Engineer: How does a small helical binder grip a surface where greasy leucines lie beside acidic side chains and loops with exposed backbone? That is the problem at this site on an N-acetylmuramoyl-L-alanine amidase from Gammaproteobacteria.

The target is: MNEIIIHCADVPNGRGDTVEDINRWHRERGFTRDMSIAPEFNQDLQSIGYHYVIEVTGIIQSGRPLTESGAHVSGHNFNTVGICLIGRDQFTPDQWQSLRQLILDLRALLPAYTSVKGHREYNNNKTCPGFDVRTYAAQDYFPEAAHILKIT

The starting minibinder, 71 residues long, is: DNFSEEIFRRFFYEPHLKNFGLQGEKLEFTEEEERRFRSLIRKFRETGDMKYLAEILRLLRRKAKELRRRQ

Structure prediction before any mutation:
Amino acid sequence: MNEIIIHCADVPNGRGDTVEDINRWHRERGFTRDMSIAPEFNQDLQSIGYHYVIEVTGIIQSGRPLTESGAHVSGHNFNTVGICLIGRDQFTPDQWQSLRQLILDLRALLPAYTSVKGHREYNNNKTCPGFDVRTYAAQDYFPEAAHILKIT
Amino acid sequence: DNFSEEIFRRFFYEPHLKNFGLQGEKLEFTEEEERRFRSLIRKFRETGDMKYLAEILRLLRRKAKELRRRQ
Repeated sequence: MNEIIIHCADVPNGRGDTVEDINRWHRERGFTRDMSIAPEFNQDLQSIGYHYVIEVTGIIQSGRPLTESGAHVSGHNFNTVGICLIGRDQFTPDQWQSLRQLILDLRALLPAYTSVKGHREYNNNKTCPGFDVRTYAAQDYFPEAAHILKIT
Repeated sequence: DNFSEEIFRRFFYEPHLKNFGLQGEKLEFTEEEERRFRSLIRKFRETGDMKYLAEILRLLRRKAKELRRRQ
């Protein structure tokens, strides 16, 4: 386990989709978890490909346990942690706060050389996660203002 | 090294306890079991090998079953 990969759900910014919605969409795409190591873990989420989903309220939902490979980047699911932000390219202040804290906590759990990258760094044809993760990481995990979704 | 046992408990033990139906419970470990957990955590951090997380999970599941039998 040596990479953290940031994704977005590619849904309208600020829409209230949930981890259960992600699981349903992944089921429709034919994803199935390998439940053999932790059969009890999130039994209602049997298709989700991510380890974490950050909903628009900033709530961090778990998906697959860390003992299970993800299904979030073709060719790069092994030994990686997938984090998905609900949205497209603008995320709420609470989502940004939760993402930063989750990354810092995971880096305190994982090997010291663990990298943080965006999905599009593995696929030039993708825009996911809708922002430049290299810049984000270089700024100590604080976003550019253009990617902050204002809440009214 | 910024490792935190508190963060490891929050990100690994607590989610699995919730899924065992034991959210909010404390598992009691012997001193030997605590040394075993710390050793496995260290090996995971040194290697990144998920087999060490799987072993920790197996031990945690066994402790959770013990707690349920006594309730």

Analyst: Binder helix 1 runs from the target helix bearing D105 and L109 to the target loop around F41. Helix 2 lies by target L110, and helix 3 crosses the target loops holding I37 and L66. All structures and interface outcomes here are computed predictions, not measurements.

Engineer: The first trial is N19→L, in binder helix 1. How does it fare?

Analyst: It scores far below the starting design. Asparagine rests against target E40 and F41 and hydrogen-bonds to the backbone of N42. Leucine's side chain cannot make that bond, a plausible cause, though the variant cannot be placed reliably.

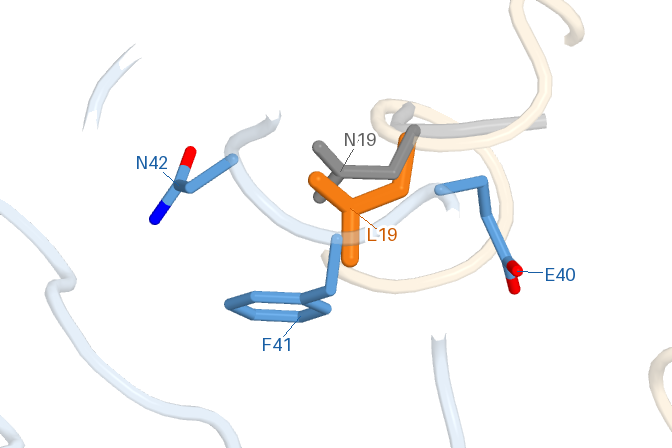
N19→L laid onto the earlier pose, with the old side chain gray, the new one orange, and target E40, F41 and N42 blue. Here and below, any dashes link polar atoms that lie close in one sampled model; some don't hold up in repeat predictions, and the text doesn't count them.

Engineer: What about H16→F, a turn earlier?

Analyst: That scores below the start. Histidine leans on target F41. With phenylalanine the binder's position is uncertain, so its new contacts are unknown.

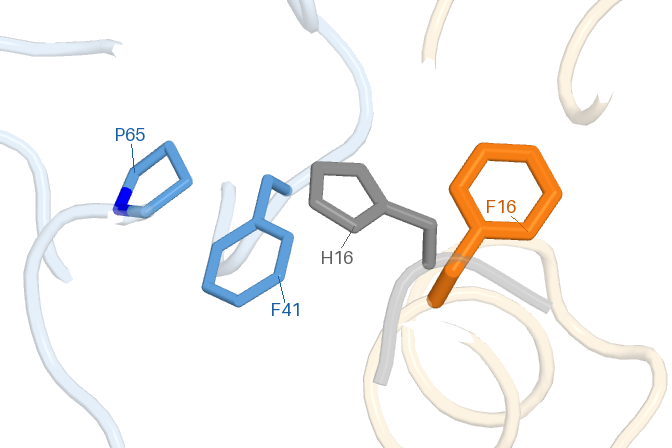
H16→F with target F41 and P65.

Engineer: And F3→K, near the binder's amino terminus?

Analyst: It scores far above the start and becomes the running best. Phenylalanine only grazes target A108, and lysine has no lasting partner, so the gain may come from replacing an exposed greasy ring with a charge that suits water. Elsewhere, binder S4 gains a hydrogen bond to the target's A108 backbone and binder M50 reaches target E68, while binder R45 loses its bond to target L110.

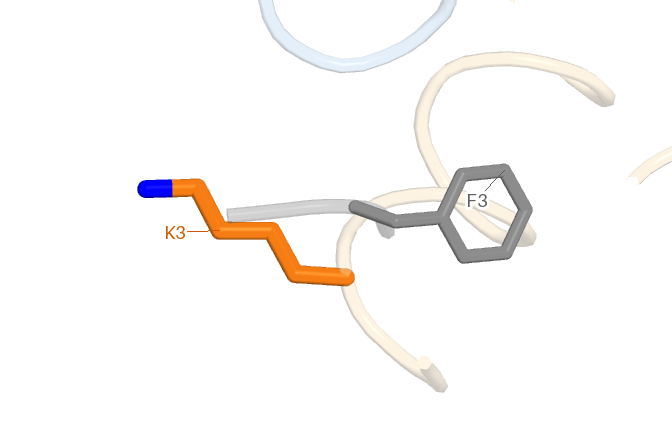
F3→K, with the old binder laid onto the new pose.

Engineer: What does F11→M do in helix 1?

Analyst: The design scores far below the running best. The ring sits among target Y52, L102, D105 and L109. Methionine keeps the latter pair and adds L106, but leaves Y52 and L102, and binder S4 loses its hydrogen bond. A flexible chain probably fills this hydrophobic patch less well than a broad ring.

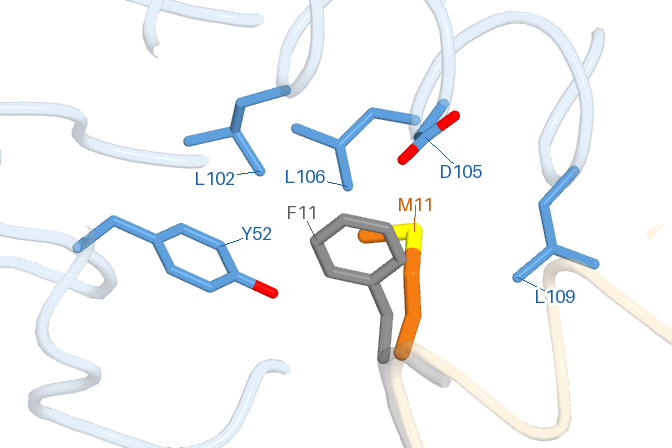
F11→M among target Y52, L102, D105, L106 and L109.

Engineer: Suppose F12→Y in helix 1 comes with L57→Y in helix 3?

Analyst: Together they score far below the running best. Binder position 12 stays against target T67. Binder Y57 keeps target A38 and hydrogen-bonds to E40 but gives up I37, whose backbone also loses its bond from binder R61. This trial cannot apportion the cost between the substitutions.

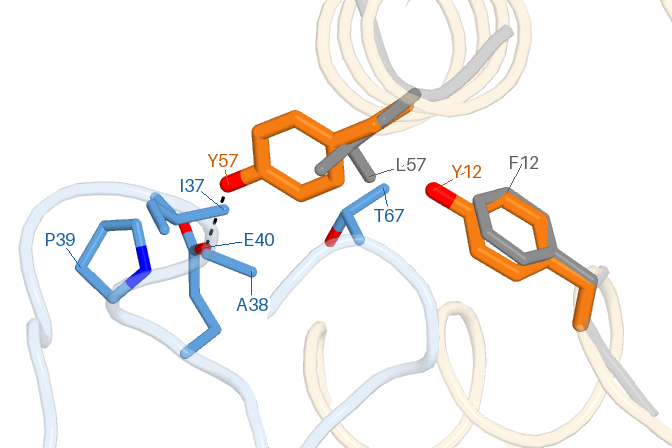
L57→Y and F12→Y with target I37, A38, P39, E40 and T67.

Engineer: How about Q23→P, in the loop after helix 1?

Analyst: This scores above the running best and is carried forward. Neither residue holds a contact with the target, so the interface offers no explanation. Proline restricts the backbone and might steady the loop.

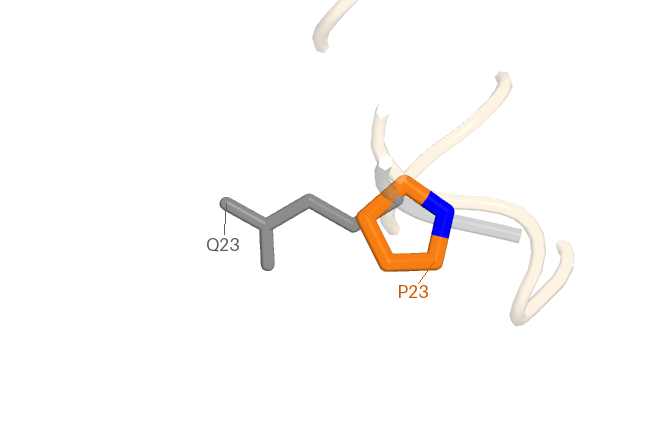
Q23→P in the binder loop.

Engineer: What comes of R45→K in helix 2 with L53→T in helix 3?

Analyst: The pair scores above the running best, and both are kept. Arginine lies against target L109; lysine does too, adding a hydrogen bond to the A108 backbone. Threonine exchanges leucine's packing against target L66 for a bond to its backbone. Binder F12, M50 and L57 also gain target L66, S69 and T67, respectively. Satisfying exposed backbone plausibly helps, though neither substitution is isolated here.

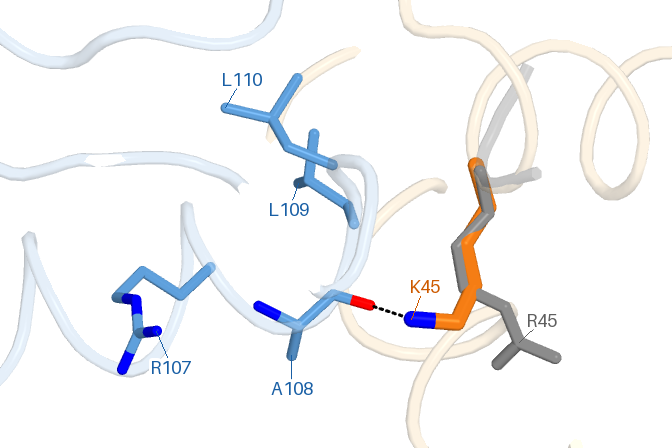
R45→K beside target R107, A108, L109 and L110.

Engineer: And F12→Y by itself?

Analyst: Alone, it scores below the running best. Either ring contacts target L66 and T67, but binder L57 slips off T67. Tyrosine's hydroxyl gains no hydrogen bond, so it may be an unsatisfied polar group in a snug space.

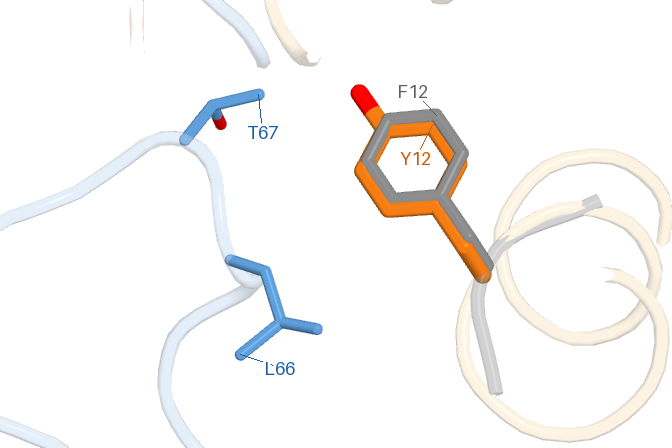
F12→Y beside target L66 and T67.

Engineer: What happens with K45→E, reversing that charge in helix 2?

Analyst: The variant scores far below the running best. Glutamate still touches target L109, but the bonds from binder positions 45 and 4 to the target's A108 backbone disappear. Carbonyl oxygens near the end of a helix welcome a positive hydrogen-bond donor and would likely repel a carboxylate.

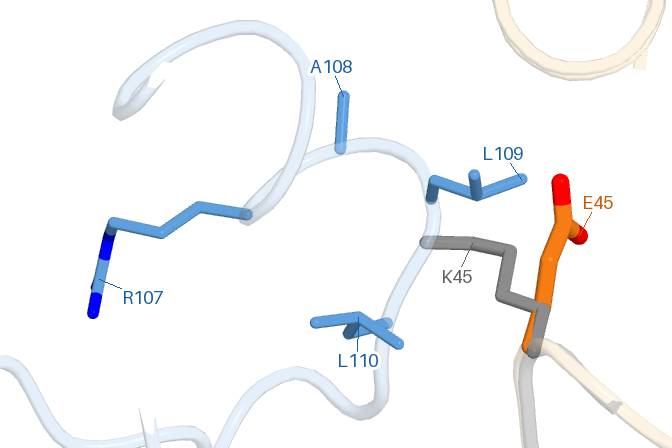
K45→E with target R107, A108, L109 and L110.

Engineer: How does N19→L fare on the present running best?

Analyst: It scores far below it. This time the contacts can be read: leucine retains target F41 but loses E40 and the bond to the N42 backbone, while binder P15 parts from target F41. That supports a role for asparagine's amide in securing this loop.

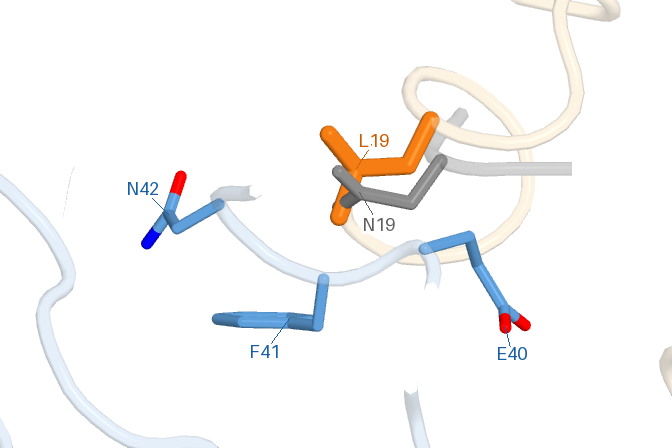
N19→L beside target E40, F41 and N42.

Engineer: And E46→K, in helix 2?

Analyst: It scores about level with the running best and is not kept. Both side chains merely skim target P111 and Y113, so charge seems to matter little at this rim position.

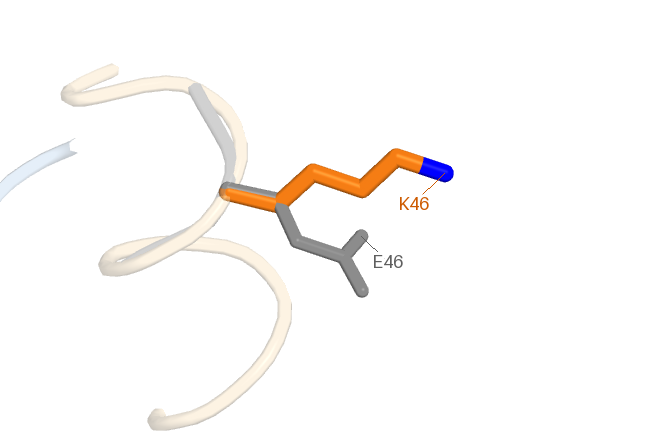
E46→K on the binder.

Engineer: What if F12→Y is combined with K45→R?

Analyst: That combination scores far below the running best. Both positions keep their partners, including the bond to target A108, but binder M50 loses target T67 and S69. Since F12→Y alone costs less, lysine appears preferable to the bulkier arginine, at least alongside tyrosine.

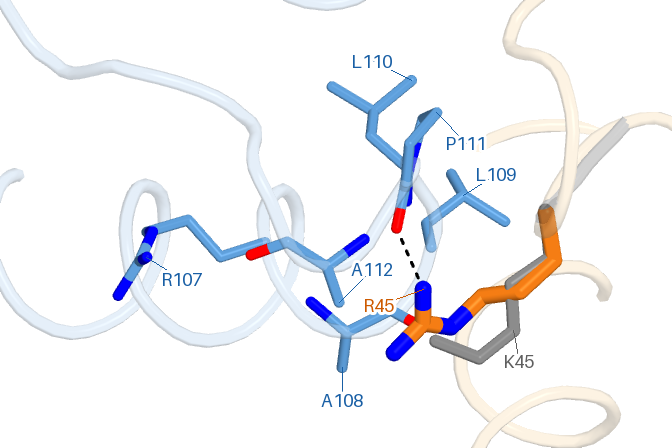
K45→R beside the target stretch from R107 to A112.

Engineer: What about A54→E, in helix 3?

Analyst: The result is roughly even with the running best, so alanine stays. Glutamate settles against target I37 and T67, which alanine hardly reaches. The cost of partly burying a charge may cancel that added contact.

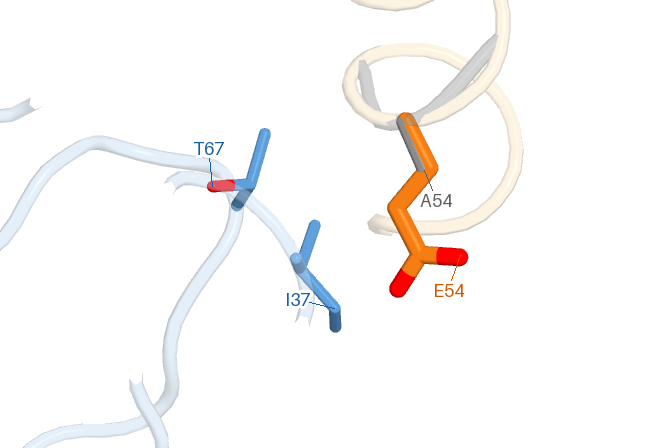
A54→E with target I37 and T67.

Engineer: How does F20→T, in helix 1, turn out?

Analyst: Threonine scores far below the running best. Phenylalanine lies against target E40, and a short side chain probably cannot cover the same surface. The variant has no dependable placement to confirm this.

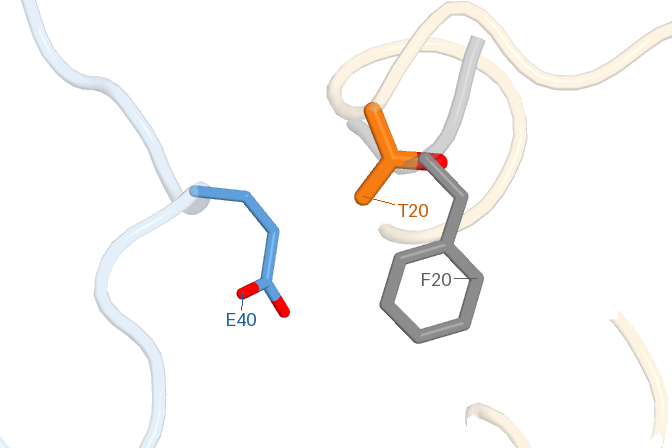
F20→T laid onto the earlier pose, beside target E40.

Engineer: And T53→L with L57→Y, both in helix 3?

Analyst: They score below the running best. Leucine touches target L66 without threonine's backbone bond, and tyrosine trades target I37 and T67 for packing and a hydrogen bond with E40. Binder M50 loses target E68 and S69, and binder R61 its bond to target I37. Either substitution could be responsible.

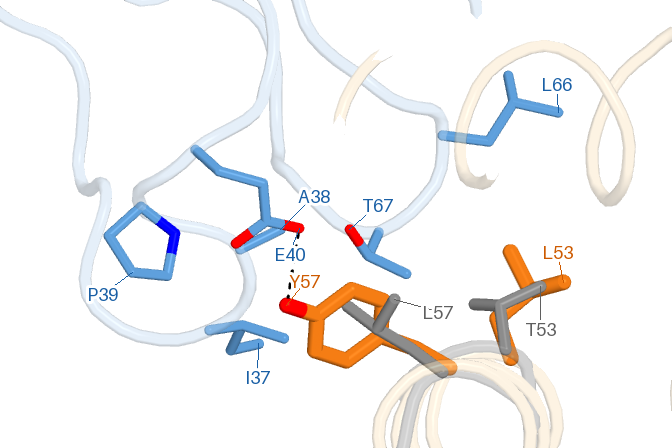
L57→Y and T53→L with target I37, A38, P39, E40, L66 and T67.

Engineer: What does L57→H do alone?

Analyst: It scores far below the running best. Like tyrosine, histidine keeps target A38 and bonds to E40 while abandoning I37 and T67. Binder F12 and M50 lose target T67 as well. A new polar bond apparently does not repay the loss of leucine's nonpolar fit between these loops.

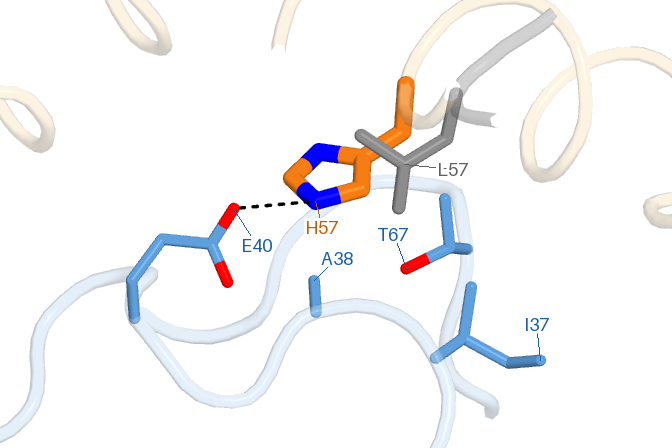
L57→H among target I37, A38, E40 and T67.

Engineer: Back in helix 1, what about H16→A?

Analyst: Alanine scores below the running best. It is too short to maintain histidine's contact with target F41. Since phenylalanine also falls short here, histidine's particular size or polarity may matter beyond simply having a ring.

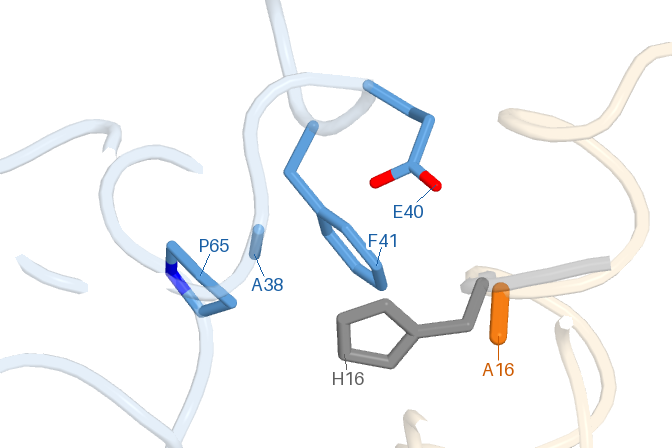
H16→A with target A38, E40, F41 and P65.

Engineer: How do I7→N in helix 1 and M50→K in helix 3 fare together?

Analyst: They score far below the running best. Asparagine keeps isoleucine's contacts with target D105 and L109 and adds a bond to the D105 backbone. Lysine keeps target M1 and bonds to S69 and the F78 backbone, but sheds methionine's packing along T67 to S69. Binder T53 also loses its bond to target L66. Burying polar groups may cost more than the new bonds return, though the two effects cannot be separated.

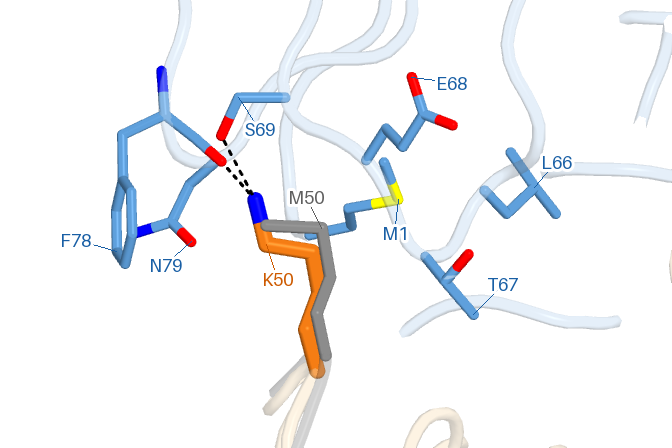
M50→K with target M1, L66 to S69, F78 and N79.

Engineer: And G48→I, in the loop between helices 2 and 3?

Analyst: This substitution scores far below the running best. Glycine makes a backbone-to-backbone hydrogen bond with target M1, while the variant finds no trustworthy docking. A branched side chain may obstruct that close approach or strain the turn.

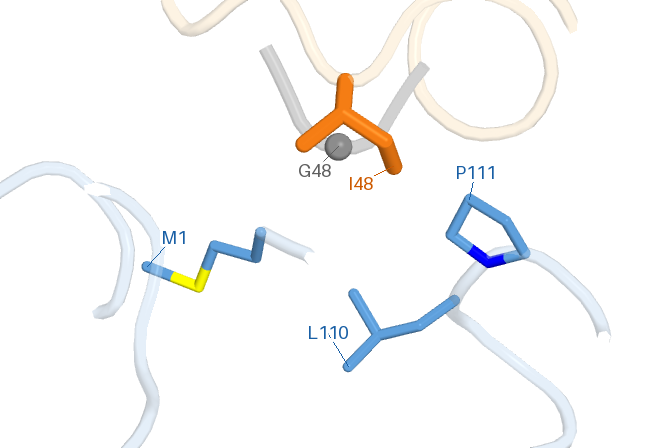
G48→I with target M1, L110 and P111.

Engineer: Which design is best overall?

Analyst: The one carrying F3→K, Q23→P, R45→K and L53→T. It scores far above the start, and its interface is predicted with confidence.

Its sequence is: DNKSEEIFRRFFYEPHLKNFGLPGEKLEFTEEEERRFRSLIRKFKETGDMKYTAEILRLLRRKAKELRRRQ

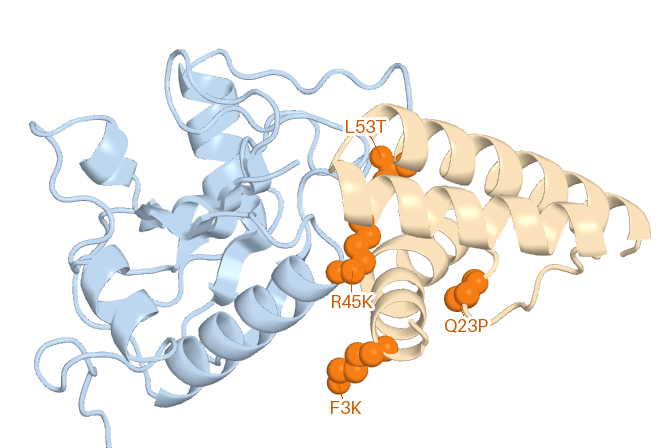
The final complex, with the target pale blue, the binder pale orange, and side chains that differ from the start as orange spheres.

Engineer: So what does this target want from a binder?

Analyst: The predictions favor closely fitted nonpolar side chains: phenylalanine at binder position 11 against target Y52, L102 and L109, at 12 against L66 and T67, and at 20 against E40, with leucine at 57 between target I37 and T67. Histidine at 16 suits target F41. Binder I7 and M50 extend the packing, though their evidence comes only as a pair.

They also favor hydrogen bonds to exposed target backbone: asparagine at 19 for N42, lysine at 45 for A108, glycine at 48 for M1 and, less certainly, threonine at 53 for L66. Binder R10 and R61 form modelled salt bridges with target D105 and E40, but no trial varies them. Away from direct contact, lysine at 3 and proline at 23 are preferred.

The changes to avoid, on these predictions, are a negative charge at binder position 45, bulk at 48, leucine at 19, a hydroxyl on the ring at 12, smaller side chains at 11, 16 or 20, and polar replacements that gain a hydrogen bond at the expense of existing packing, as at 57.